Client: How can a nanobody cover a site where greasy side chains lie among charged and polar groups, which are costly to strip of water? The target is a bacterial nucleotidyl transferase of the AbiEii/AbiGii toxin family.

Target sequence: MTLNYSKHKAILLQMLKDIYSDPVLAINLGFKGGTAAMLFYDLNRNSVDLDFDLLDGTKGSEVFEKLQKITANYGKVTESRIKRFNLFNVISYATGEPKIKVEVNRRNFGSRYEMKTIFGISMLVMVPEDMFAHKLMAKFVKL

Starting nanobody: EVQLVESGGGLVQAGGSLRLSCVASGIIIKNRLMAWYRQPPGNERDWVATIVKRLILYADSVKGRFTVSRDNAKNTLYLQMNSLEPEDTATYYCWDGRTDIWGQGTLVTVSS

Structure prediction before any mutation:
Amino acid sequence: MTLNYSKHKAILLQMLKDIYSDPVLAINLGFKGGTAAMLFYDLNRNSVDLDFDLLDGTKGSEVFEKLQKITANYGKVTESRIKRFNLFNVISYATGEPKIKVEVNRRNFGSRYEMKTIFGISMLVMVPEDMFAHKLMAKFVKL
Amino acid sequence: EVQLVESGGGLVQAGGSLRLSCVASGIIIKNRLMAWYRQPPGNERDWVATIVKRLILYADSVKGRFTVSRDNAKNTLYLQMNSLEPEDTATYYCWDGRTDIWGQGTLVTVSS
Repeated sequence: MTLNYSKHKAILLQMLKDIYSDPVLAINLGFKGGTAAMLFYDLNRNSVDLDFDLLDGTKGSEVFEKLQKITANYGKVTESRIKRFNLFNVISYATGEPKIKVEVNRRNFGSRYEMKTIFGISMLVMVPEDMFAHKLMAKFVKL
Repeated sequence: EVQLVESGGGLVQAGGSLRLSCVASGIIIKNRLMAWYRQPPGNERDWVATIVKRLILYADSVKGRFTVSRDNAKNTLYLQMNSLEPEDTATYYCWDGRTDIWGQGTLVTVSS
């Protein structure tokens, strides 16, 4: 049913608003991945998660703690991890709906970001050329 | 320790109005994702509305007729139901997303 997807998208947008309203998160997170492609680059995707790059490697713990607090407003936190190369929080906002994973990549690949605005919120968003390059790399790397 | 208590259900004629209340204890409801669900007799529980911060989302079947609000001072979530139809007959439940706790429900019966 398309209603469930519309609810999911509205929740993602509200979470993005909270994230980019925080001054520390706003300058330290580059928005990327399927949801960024869907929202900013007119790509037809069924994206359910929020993906970011950490722009200052020294800020991992602070970013993690702030994201934990934000995600806790949106439902039950089913997983919360800080790892060497990523950090993430997983939340469930409704039984039977897809969970939302809010993930931050801690590796630096030299990606480029540009300031974009949606719904009155300014965000650093990965340029589409780099998003395409990362998608191709994922397809060719088989482990 | 966390409790949600719904009230305000009852019998009402089609076209009428009711306001449901969900009083929370053991949590502070401000900014939290909470929802109203309903279970028609003999059917599964259906989503009615969700609130998180200032965002409010409604099922298509209730849009324009139902309104969710939150009174932080009373720690209470409301569901204002207008233009009630017999198909709105159900037990209505309040739900807190963070704790996954449900209220006991309050029965709404809408007669023709």

Consultant: We can compare substitutions, each made on the incumbent, the best design so far. The structures and binding effects are model predictions, so experiments might disagree. Numbering runs sequentially along each chain, without an antibody scheme.

Client: Would R to W at position 98 strengthen the nanobody's grip?

Consultant: No, the predicted grip is far weaker. The binder's R98, in CDR3, rests against target A72, whereas the tryptophan variant has no reliable placement. A broad, rigid ring may fit poorly at this helix end.

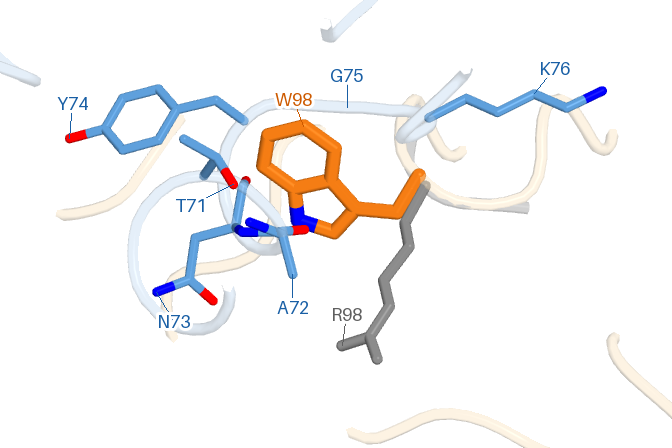
R to W at position 98, overlaid on the incumbent's pose near A72 and N73, with the old side chain gray, the new one orange and target residues blue. Dashes in these pictures mark polar contacts in a single prediction; the text counts only contacts that most of the models share.

Client: If the variant with T to E at position 50 were made, would it lose grip?

Consultant: Yes, its grip is expected to loosen greatly. T50, in CDR2, only grazes target K7. Glutamate could in principle pair with that lysine, but no dependable pose emerges, perhaps because space is short.

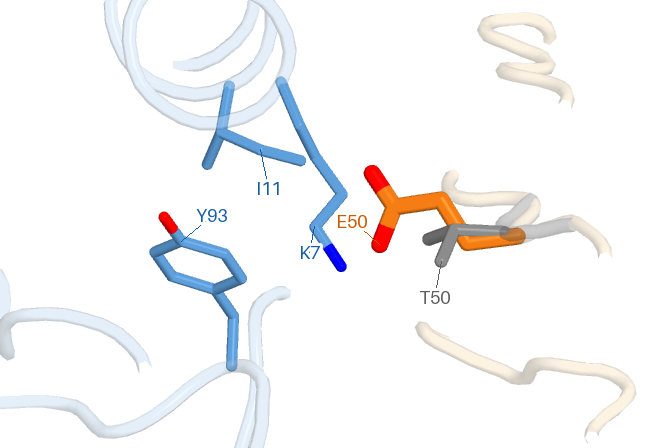
T to E at position 50, overlaid on the incumbent's pose near target K7, I11 and Y93.

Client: Tell me if L to M at position 33 compromises binding.

Consultant: Yes, predicted binding is badly compromised. L33, in CDR1, nestles against target Y74 and Y93 and makes a backbone-to-backbone hydrogen bond with N73. With methionine the docking becomes uncertain, suggesting that the tyrosines suit leucine's compact, branched shape.

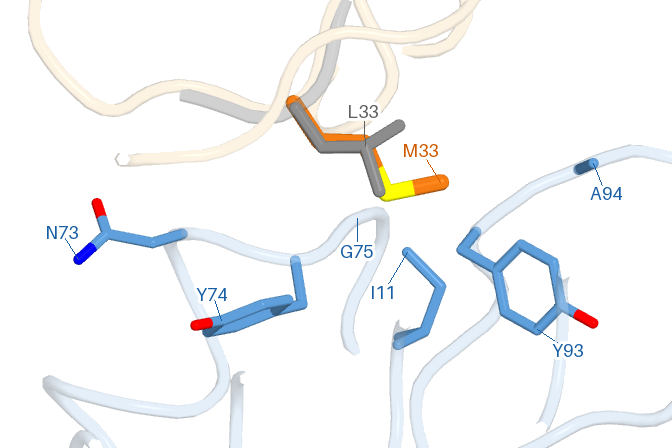
L to M at position 33, overlaid on the incumbent's pose near target N73, Y74 and Y93.

Client: Would L to R at position 33 strengthen the grip?

Consultant: No, the modelled grip weakens sharply, and no trustworthy pose replaces leucine's contacts. Arginine brings charge to an aromatic patch, but since neutral methionine also fares badly, shape probably matters too.

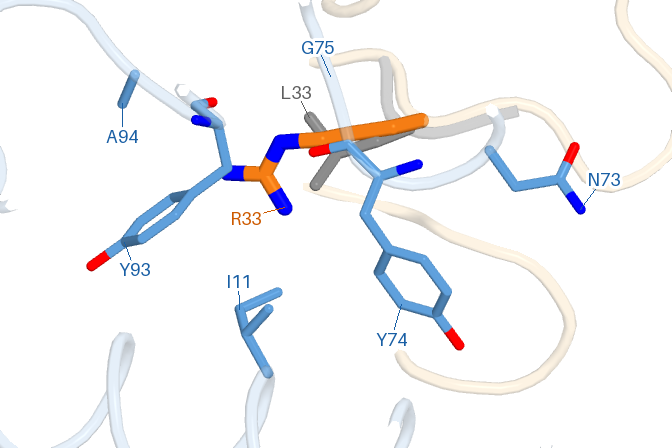
L to R at position 33, overlaid on the incumbent's pose near target Y74 and Y93.

Client: With L to F at position 57, would the binder lose grip?

Consultant: Yes, a large loss is predicted. L57, in CDR2, lies against K7 and A10 on a target helix. Phenylalanine leaves the binding arrangement unresolved, possibly because its ring crowds that surface.

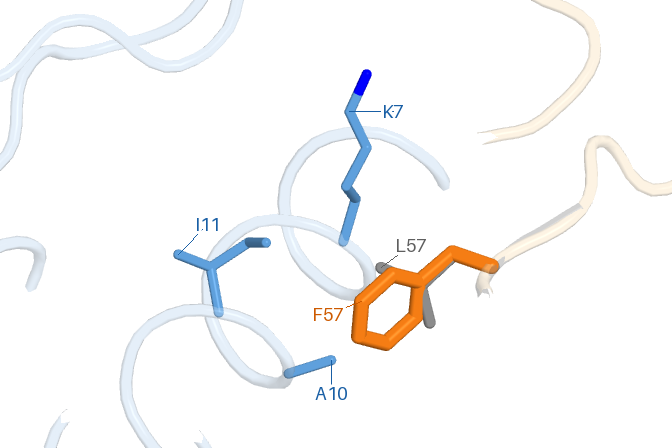
L to F at position 57, overlaid on the incumbent's pose near target K7 and A10.

Client: Tell me if R to D at position 98 compromises binding.

Consultant: Yes, computed binding is worse, though less drastically than with tryptophan. Arginine's contact with target A72 gives way to an uncertain pose. Helix ends like this one expose backbone carbonyls, which may repel a carboxylate.

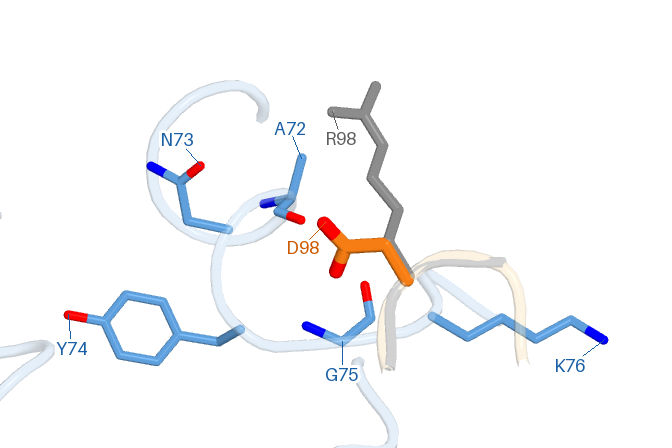
R to D at position 98, overlaid on the incumbent's pose near target A72, N73 and K76.

Client: Would G to L at position 97 tighten the hold?

Consultant: No, the predicted hold is much weaker. G97, in CDR3, hydrogen-bonds through its backbone to that of target K76. The leucine variant cannot be placed with confidence, and its bulk plausibly keeps the backbones apart.

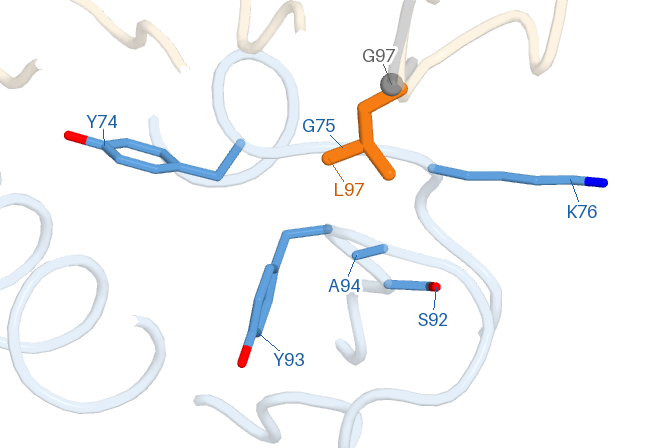
G to L at position 97, overlaid on the incumbent's pose near target G75, K76 and Y93.

Client: If we made T to I at position 50, would the grip loosen?

Consultant: Yes, severely, in the prediction. Threonine's glancing touch on target K7 gives way to no settled pose. That contact hardly explains such a loss, but isoleucine and glutamate are both larger, so size may be limiting.

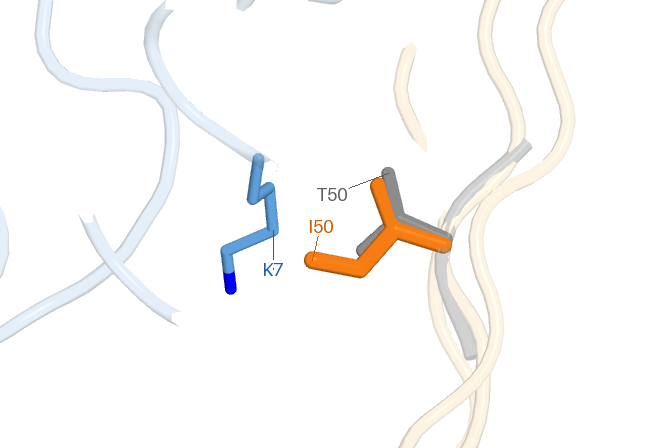
T to I at position 50, overlaid on the incumbent's pose near target K7.

Client: Tell me if R to V at position 98 compromises binding.

Consultant: No, predicted binding is about the same, and the incumbent stays. Where arginine leans on target A72, valine meets N73 and G75. Positive charge therefore seems dispensable in this design, with a small neutral group finding contacts of its own.

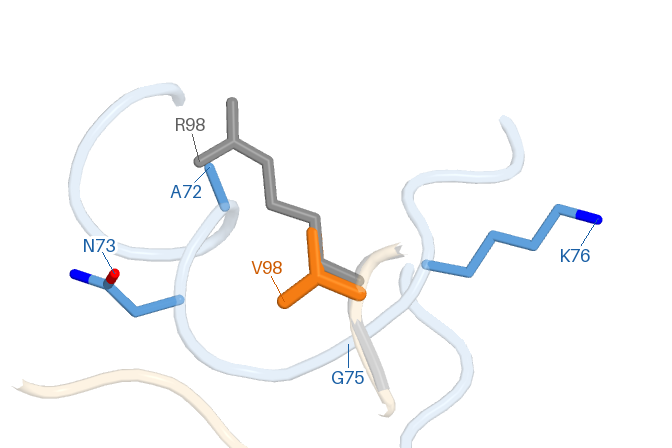
R to V at position 98, with target A72, N73 and G75.

Client: Would G to A at position 97 strengthen the grip?

Consultant: Yes, it strengthens predicted binding, and this variant becomes the incumbent. The backbone hydrogen bond to target K76 persists, so the contacts at this position don't explain the gain. A methyl group may steady the loop while fitting where leucine seemingly cannot.

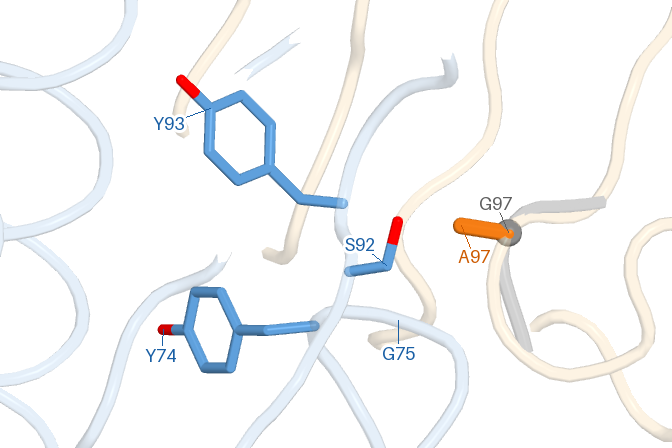
G to A at position 97, with target Y74, G75, S92 and Y93.

Client: Would a variant with A to F at position 97 lose grip?

Consultant: Yes, its expected grip is far looser. Alanine allows the backbone bond with target K76, while phenylalanine yields no credible pose. As with leucine, the likely cause is too much bulk beside the target's strand.

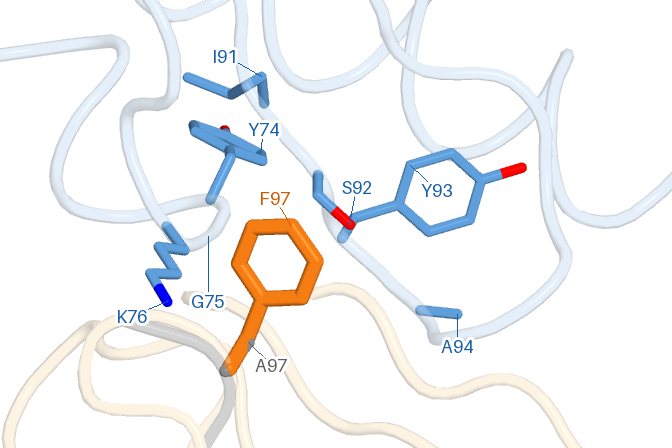
A to F at position 97, overlaid on the incumbent's pose near target K76, S92 and Y93.

Client: Now that A97 is in place, tell me if L to M at position 33 compromises binding.

Consultant: Yes, predicted binding again falls steeply. In this incumbent, L33 keeps its backbone bond to target N73 and sits against Y74. Methionine makes the placement doubtful once more, so the apparent preference for leucine holds in both backgrounds.

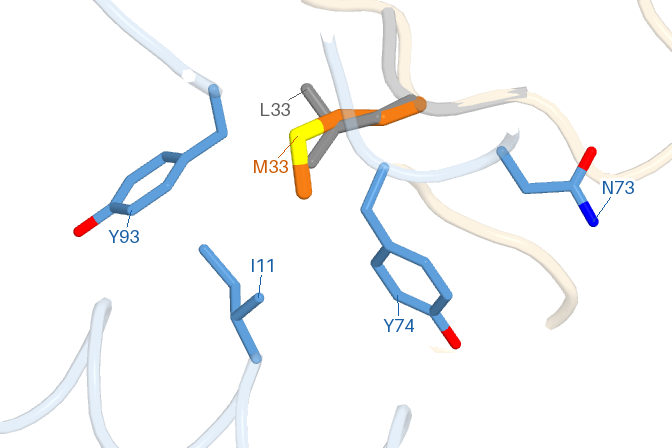
L to M at position 33, with target I11, N73, Y74 and Y93.

Client: Would R to D at position 54 strengthen the grip?

Consultant: Yes, modelled binding improves, and D54 joins A97 in the incumbent. Neither residue at this CDR2 position touches the target consistently, so contacts offer no explanation. The charge reversal might alter the loop's shape or its longer-range electrostatics.

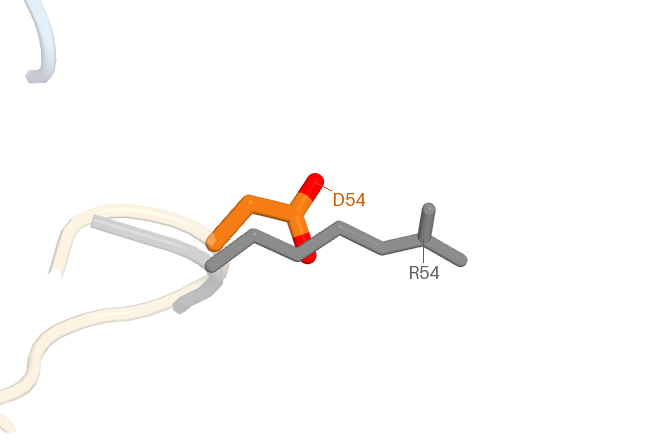
R to D at position 54, with no target residue close enough to be drawn.

Client: If we made D to E at position 100, would the binder lose grip?

Consultant: No, its predicted grip tightens, and E100 is carried forward. D100, in CDR3, has no lasting target contact, but glutamate lies against K76 and forms a salt bridge with it. The extra methylene apparently supplies the reach. The binder's R98 also gains hydrogen bonds to target N73 and the backbone of A72, which may contribute.

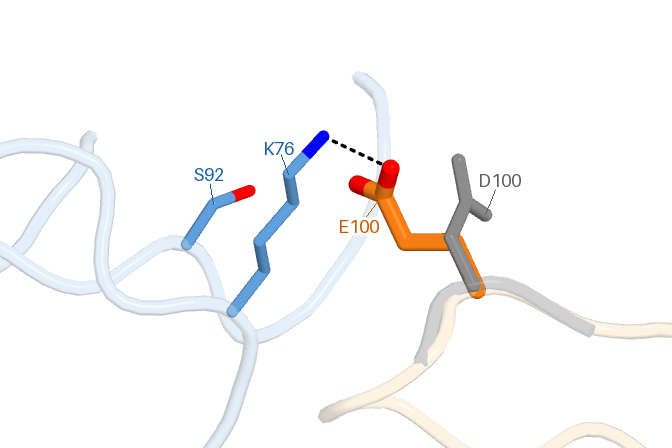
D to E at position 100, with target K76 and S92.

Client: Tell me if L to G at position 55 compromises binding.

Consultant: Yes, computed binding is far worse. L55, in CDR2, covers target A10, I11 and Q14, whereas glycine merely brushes Q14. The binder's V52 now meets Q14 and its L57 meets I11, but K53 stops packing against target D18, and R98 loses both hydrogen bonds. Removing this hydrophobic cover seems to disturb the wider interface.

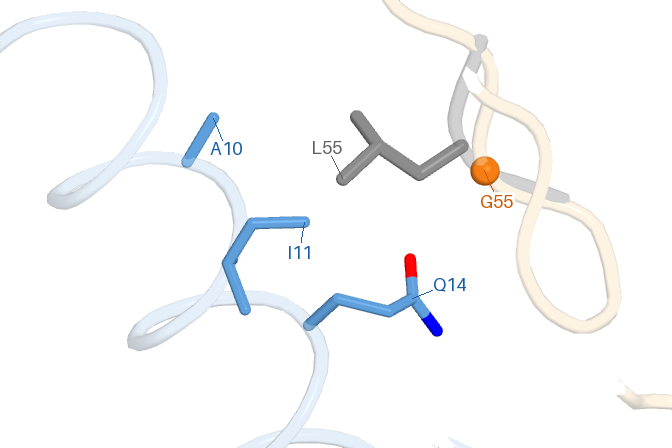
L to G at position 55, with target A10, I11 and Q14.

Client: Which design comes out best overall?

Consultant: The one combining R to D at position 54, G to A at position 97 and D to E at position 100. It is predicted to bind far better than the starting nanobody, with a confidently modelled interface.

Its sequence: EVQLVESGGGLVQAGGSLRLSCVASGIIIKNRLMAWYRQPPGNERDWVATIVKDLILYADSVKGRFTVSRDNAKNTLYLQMNSLEPEDTATYYCWDARTEIWGQGTLVTVSS

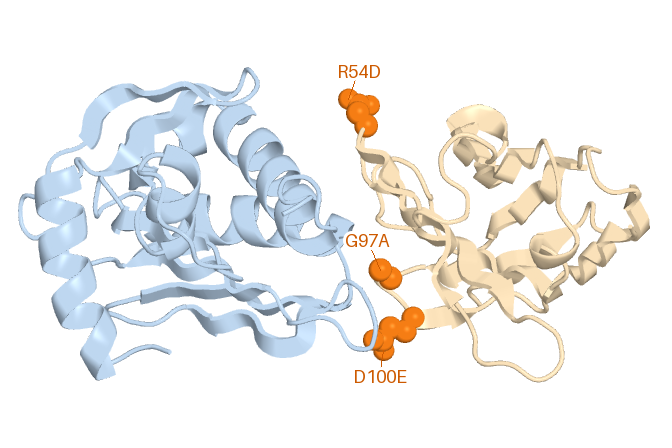
The whole final complex, with the target pale blue, the binder pale orange and side chains that differ from the start as orange spheres.

Client: What does this target want from a binder?

Consultant: The predictions favor close-fitting hydrophobic side chains: L55 and L57 on the target helix around A10, and L33 against Y74, with its backbone bonded to N73. They favor a small alanine at 97, whose backbone pairs with target K76, and a glutamate at 100 that reaches the same lysine. Arginine at 98 offers hydrogen bonds, though valine does about as well in the starting background. T50 is best kept, and D54 helps for unclear reasons.

Other binder contacts go untested by substitution: W47 on target K7, V52 on Y74, W95 on Y93 and A94, and the salt bridge from K53 to D18.

The predictions argue against bulk at 97, larger residues at 50, phenylalanine at 57, methionine or arginine at 33, tryptophan or aspartate at 98, and stripping the side chain from 55.